Swapping residues in a nanobody against a RelE/ParE family toxin

The target is a type II toxin-antitoxin system RelE/ParE family toxin from Burkholderiales.

Target sequence: MQIRFRPQARQEVLDAADWYRQRMPGLDREFLLAVDAAVKAAAARPLTFPVIEESMRRVLVKRFPYSIVFDVLGQDLIVLAVFHRRRQPISWRLRK

Starting nanobody, numbered sequentially along the chain: QVQLQESGGGLVQAGGSLRLSCTASGRTFSEYTMGWFRQAPGKDREFVAAIFAVTGITDNAGSVKGRFTISRDNAKNTVYLQMNSLKPEDTAVYYCAAAELVSAPDRSDFDYWGQGTQVTVSS

Predicted structure:
Amino acid sequence: MQIRFRPQARQEVLDAADWYRQRMPGLDREFLLAVDAAVKAAAARPLTFPVIEESMRRVLVKRFPYSIVFDVLGQDLIVLAVFHRRRQPISWRLRK
Amino acid sequence: QVQLQESGGGLVQAGGSLRLSCTASGRTFSEYTMGWFRQAPGKDREFVAAIFAVTGITDNAGSVKGRFTISRDNAKNTVYLQMNSLKPEDTAVYYCAAAELVSAPDRSDFDYWGQGTQVTVSS
């Protein structure tokens, strides 16, 4: 299964990593490893993650208060959003 | 399992450049997050740079930002570290490392390590 990030989701990862880097150098690396692990887990067994809207599913980023919203289109896992649990975006459906 | 072999180290004058390579053997190279670490005599091993398998994002330690660039070529199972504007403080053994992604990333940072290559920057 191939993994693809929508541009908005990729930017959300970059913004979050920058925030963690400014807070403590090295914490951005831990965050990015956790994002990679979460997306890889979703790509391995996508149907084991709860549906949150239509066909879209959610995986949690361990140790960090972040959620990842994804969908499966054919052989592709599409990452639609990566967001802090207190800042859920309204319109990830438009990123499909 | 992955086995890592660094190359490209050597002696260089301050202000010079080197490119390190790390070739991986084994399956699934594209699934590993790759990194470079270094250890100077009498110091702890420190993070230099990483390129993340899933996002493709690169991350550099502050001490090398703007001077070092990590890149990878998955077709060649190789990760690179381009080192520019070298300083004597960059003298160290440089290690290639790979992270095997697990569902619990807080337990392991990088799992596989090369033997290291010496970089010496003369003043």

Every structure and outcome here is a model's prediction, and none has been tested by experiment.

Q: How would you describe the impact of I57E on binding?

A: Strongly negative, the prediction says, so the starting nanobody remains our working design. Its I57, in CDR2, rests against the target's V13, L14 and L32. With glutamate there, the model finds no reliable way to dock the binder. Putting a charge against three hydrophobic side chains probably costs water contacts that nothing replaces.

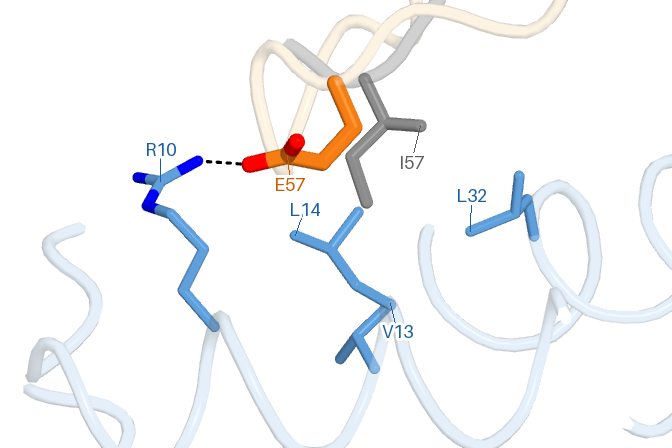
I57E near target R10, V13, L14 and L32, with the old side chain gray, the new one orange and target residues blue. Here and below, any dashes link polar atoms that lie close in one sampled model; only those that persist from model to model count as bonds in the text.

Q: Would the T55W mutant be preferred over the working design?

A: No, it is predicted to bind far worse, and we drop it. The binder's T55, also in CDR2, lies against target F5 while its backbone hydrogen-bonds to target R10 and D36. The mutant has no dependable placement, perhaps because tryptophan's rings cannot fit where the backbone comes so close.

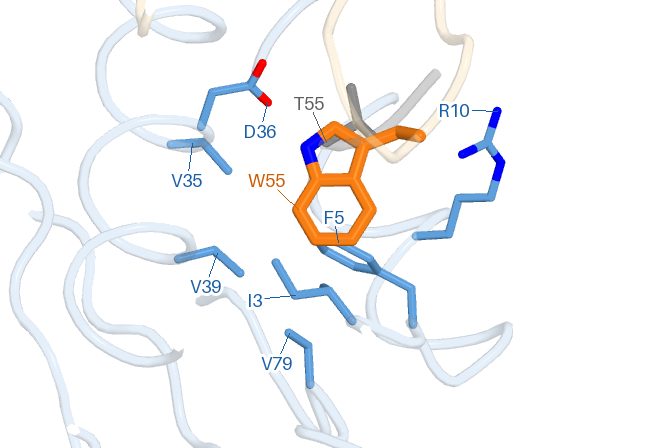
T55W laid onto the working design's pose, near target I3, F5, R10, V35, D36 and V39.

Q: Is the L101I mutant better, worse or the same for binding?

A: About the same, as modelled, so we keep leucine. In CDR3, L101 leans on target D36. Isoleucine reaches target K40 as well, and the binder's T55 gains a hydrogen bond to D36. Notice that extra contacts need not add up to a better design.

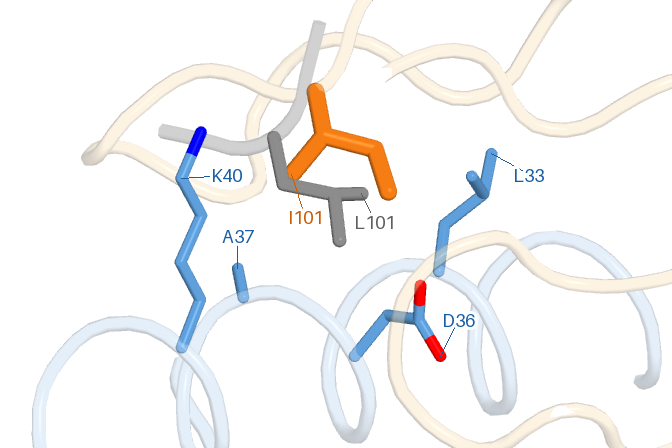
L101I near target L33, D36, A37 and K40.

Q: Should we worry that I57V with D59K might wreck binding?

A: Yes, predicted binding falls sharply, and neither swap is kept. The shorter valine holds target L14 and L32 but loses V13. Further along CDR2, D59 sat near the like-charged target D28. Lysine forms a salt bridge with D28 and meets target L32, but brings its positive charge close to target R21. The binder's T55 also leaves target F5. Either swap could be responsible.

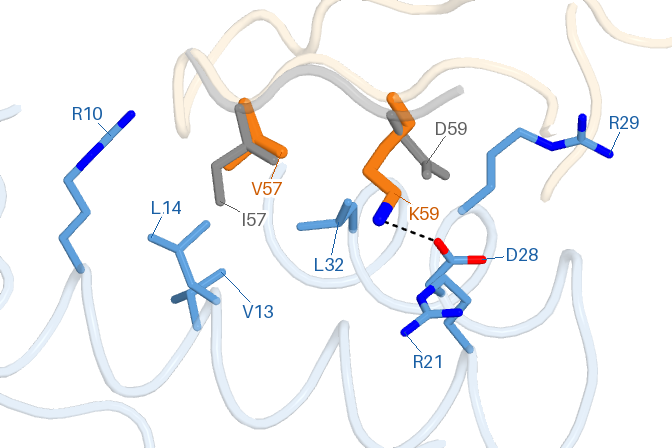
I57V and D59K near target V13, L14, R21, D28 and L32.

Q: What is the binding outcome of E31W with A99W?

A: A large predicted reduction, so the working design stands. In CDR1, E31 makes a salt bridge with target K40; tryptophan keeps contact and makes a backbone hydrogen bond, but cannot pair charges. In CDR3, W99 presses on target L33, which alanine only grazed. The binder's V54 gains contact with K40, while T55 loses its backbone bond to target D36. Two bulky rings may be nudging the loops out of place.

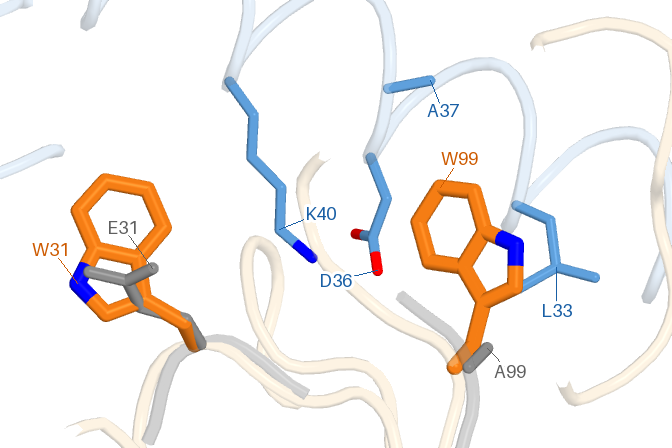
E31W and A99W near target L33, D36, A37 and K40.

Q: Does E31D with L101V make this binder stickier?

A: Yes, it is predicted to be stickier, and this mutant becomes the working design. Aspartate keeps the salt bridge to target K40 with a shorter side chain. Valine stays on target D36 and adds both contact and a backbone hydrogen bond with K40. The binder's T55 gains a hydrogen bond to D36, and its S103 meets target A41. Shorter side chains may let the loops settle closer, though we cannot split the credit.

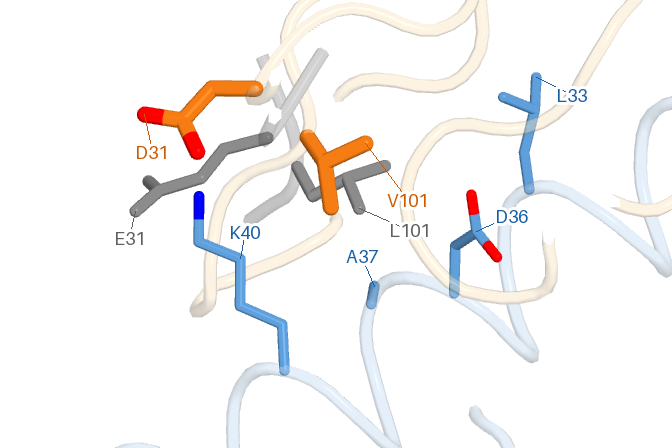
E31D and L101V near target L33, D36, A37 and K40.

Q: How does T55N affect binding?

A: Very badly, in the prediction, and threonine stays. T55 now lies against target F5, bonds to target R10 and makes two kinds of hydrogen bond to target D36. With asparagine, the model cannot settle on a complex. Since tryptophan failed too, the site seems to need threonine's compact shape, which offers both a methyl and a hydroxyl.

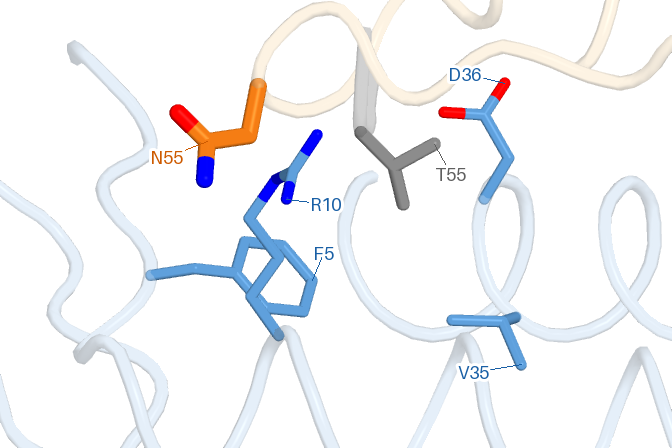
T55N near target F5, R10, V35 and D36.

Q: Would we prefer the V101K mutant for engaging the target?

A: No, the working design is expected to bind far better. Valine contacts target D36 and K40, whereas lysine only brushes K40. The binder's V54 picks up K40, but D31 loses its salt bridge, T55 loses a hydrogen bond to D36, and S103 leaves target A41. Leucine, isoleucine and valine all fit here, so repulsion between the two lysines is a plausible cause.

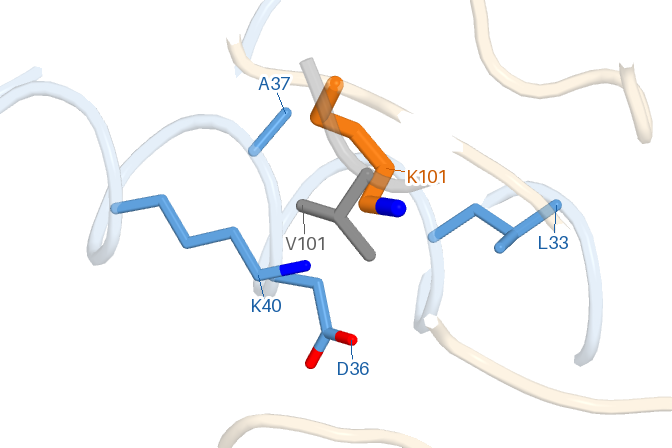
V101K near target L33, D36, A37 and K40.

Q: Is F52M with I57G better, worse or the same?

A: Far worse, by prediction, and both are discarded. In CDR2, F52 covers target R29, L32 and L33, beside I57 on target V13, L14 and L32. The mutant gives no trustworthy docking. Trading a ring for a flexible chain while removing a neighbouring side chain probably strips away too much hydrophobic contact.

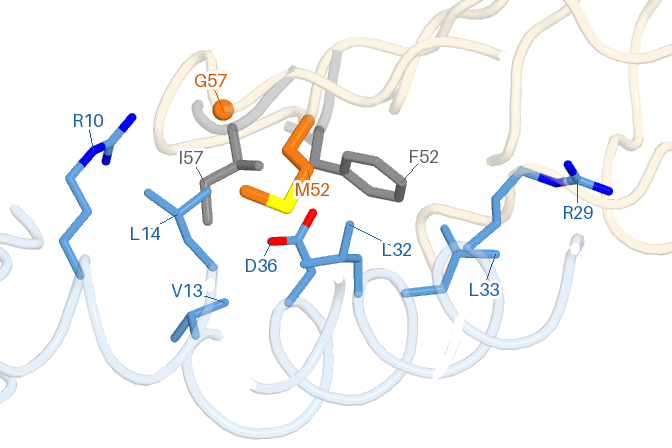
F52M and I57G laid onto the working design's pose, near target V13, L14, R29, L32 and L33.

Q: Should we fear for binding with T55D and S108D?

A: Yes, it is predicted to be much weaker, so we keep neither. The binder's S108, in CDR3, only skims target L33 and R63, while T55 is closely engaged with target F5, R10 and D36. The model cannot place this mutant with any certainty. Aspartate at 55 might repel D36, but the pair does not isolate that effect.

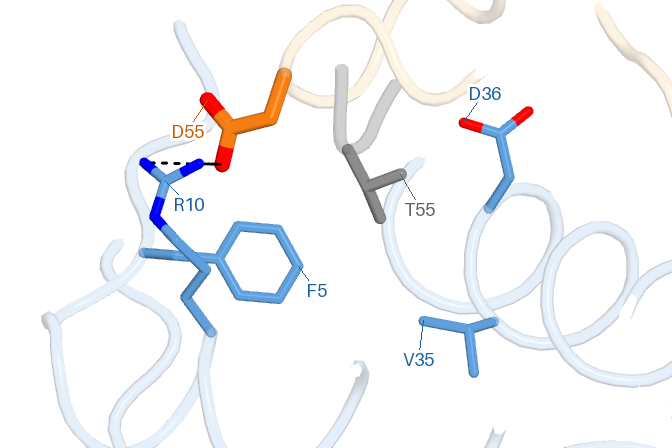
T55D near target F5, R10, V35 and D36.

Q: What does P105A do to binding?

A: It brings a predicted improvement and joins the working design. In CDR3, proline sat against target A37 and K62; alanine makes just a glancing contact with A37. The binder also loses a hydrogen bond from T55 to target D36 and the backbone bond from V101 to target K40. These contacts do not explain the gain. Removing proline's ring may let the loop relax.

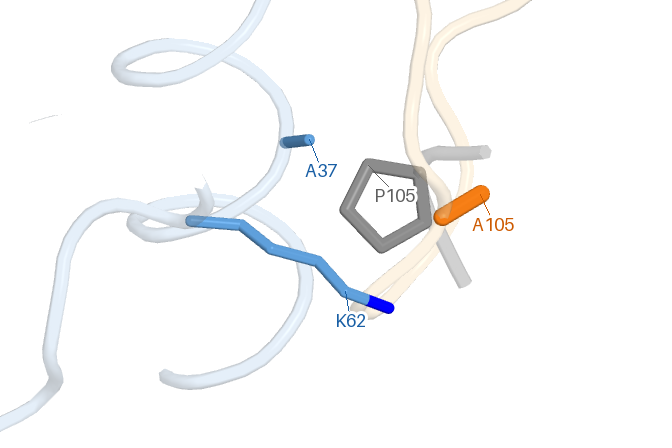
P105A near target A37 and K62.

Q: Do D59T and S108G make the binder stickier?

A: Yes, the model expects so, and we carry both forward. By now D59 has a salt bridge to target R21 but still sits near target D28. Neutral threonine gives up attraction and repulsion alike, lightly touching target D28, R29 and L32. S108 rested on target E30, while glycine only skims target E30, L33 and R63. Relief of charge conflict or a freer CDR3 could each contribute.

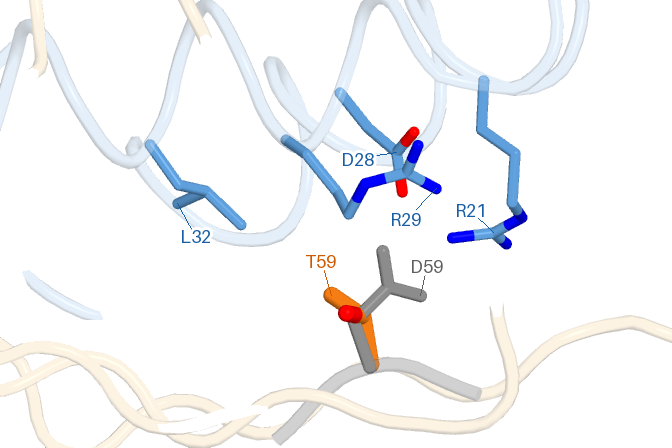
D59T near target R21, D28, R29 and L32.

Q: How would you describe the impact of D31N with F52Y?

A: Negligible, the prediction suggests, so the working design is unchanged. Asparagine replaces the salt bridge to target K40 with a hydrogen bond. Tyrosine covers target R29, L32 and L33 just as phenylalanine did, and the binder's F110 gains contact with R29. Both swaps look conservative, though opposing effects could be cancelling.

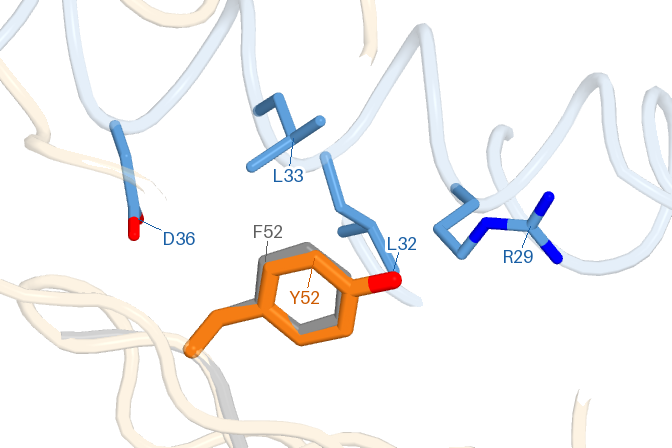
F52Y near target R29, L32, L33 and D36.

Q: Would T59E with A104Y be preferred over the working design?

A: No, its computed binding is far poorer, and we set it aside. Glutamate restores the salt bridge to target R21 and lies against target D28 and L32, bringing like charges together again. In CDR3, A104 sat snugly on target L33, but tyrosine merely grazes target A37. The binder's A105 loses its contact with target A34 and its backbone bond to target R63, and D106 loses its salt bridge to target K62. The large ring may be prying that stretch away, although glutamate could share the blame.

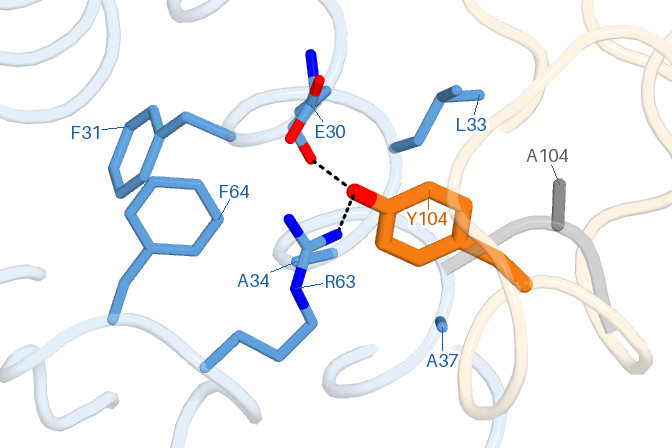
A104Y near target E30, L33, A34, A37 and R63.

Q: Is F52L with G56A better, worse or the same?

A: Worse, as modelled, so neither stays. Leucine keeps target L32 and L33 and reaches target D36, but loses target R29. In CDR2, G56 brushed target R10, whereas alanine has no lasting contact. The binder's V54 and T55 gain contacts, yet D31 loses its salt bridge to target K40 and T33 lets go of L33 and D36. The binder seems to shift at CDR1's expense.

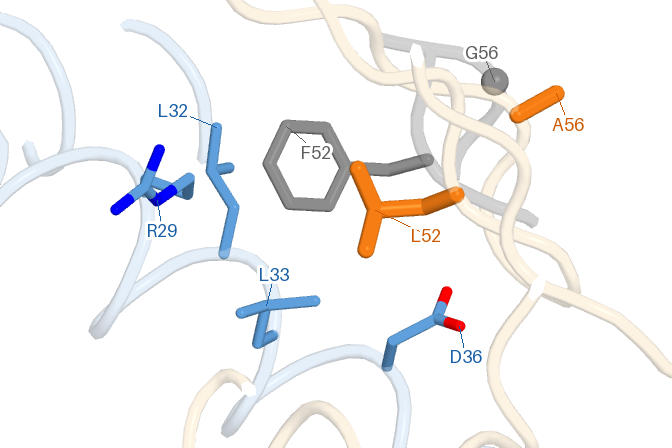
F52L and G56A near target R29, L32, L33 and D36.

Q: Should we worry about what F52K does to binding?

A: Yes, binding is predicted to worsen greatly, and phenylalanine stays. Its ring spans target R29, L32 and L33, and with lysine no convincing complex emerges. A positive charge probably suits neither the two leucines nor the arginine. Of the replacements tried, only aromatic tyrosine appeared in a mutant that held its ground.

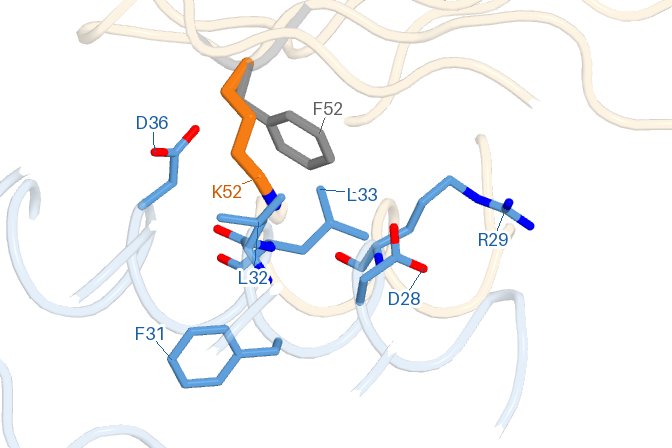
F52K laid onto the working design's pose, near target D28, R29, L32 and L33.

Q: What is the binding outcome of I57L with V102I?

A: A predicted reduction, so we keep neither. Leucine retains target V13 and L14 but loses target L32. In CDR3, V102 just brushes target K40, and isoleucine adds only a faint contact with target A37. Valine at 57 also missed one of the three partners, which suggests that shape matters, though both cases involve a second swap.

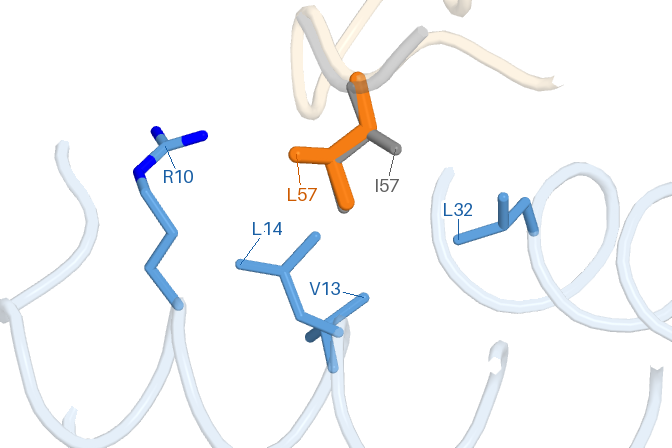
I57L near target R10, V13, L14 and L32.

Q: Does I57D make this binder stickier?

A: No, it is predicted to be far less sticky, and isoleucine stays. In place of its contacts with target V13, L14 and L32, we get no credible docking at all. As with glutamate, the likely trouble is a charge on a hydrophobic patch.

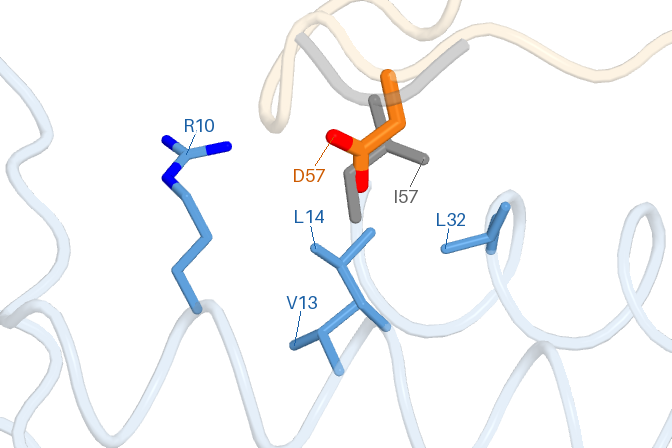
I57D near target R10, V13, L14 and L32.

The best design overall carries E31D, D59T, L101V, P105A and S108G. It is predicted to bind far better than the start, with a confidently modelled interface.

Final sequence: QVQLQESGGGLVQAGGSLRLSCTASGRTFSDYTMGWFRQAPGKDREFVAAIFAVTGITTNAGSVKGRFTISRDNAKNTVYLQMNSLKPEDTAVYYCAAAEVVSAADRGDFDYWGQGTQVTVSS

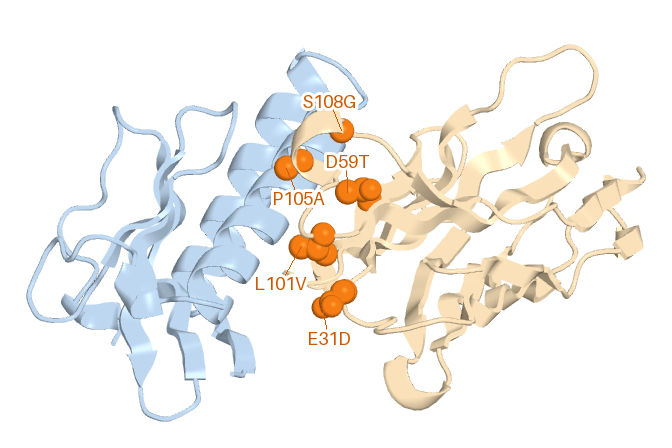
The final complex, with the target pale blue, the binder pale orange and side chains that differ from the start as orange spheres.

So what does this target want? The predictions favor a closely fitted CDR2: an aromatic ring at binder position 52 over target R29, L32 and L33, threonine at 55 by target F5, and isoleucine at 57 across target V13, L14 and L32. Target D36 takes hydrogen bonds from the binder's T33 and the backbone of A53, V54 and T55. The binder's V54 on target I3 and V39, and its framework F47 on R29, add contacts that were never varied.

Around that core, the predictions favor aspartate or a similar polar residue at binder position 31 and a branched hydrophobic one at 101, both facing target K40. They favor alanine at 105 and, on evidence from paired swaps, neutral threonine at 59, alanine at 104 and glycine at 108, with the binder's D106 reaching target K62. They disfavor lysine at 52 or 101, acids at 57, and every replacement tried at 55. Each mutant that put a large ring where there had been none fared much worse, while every retained swap made a side chain smaller.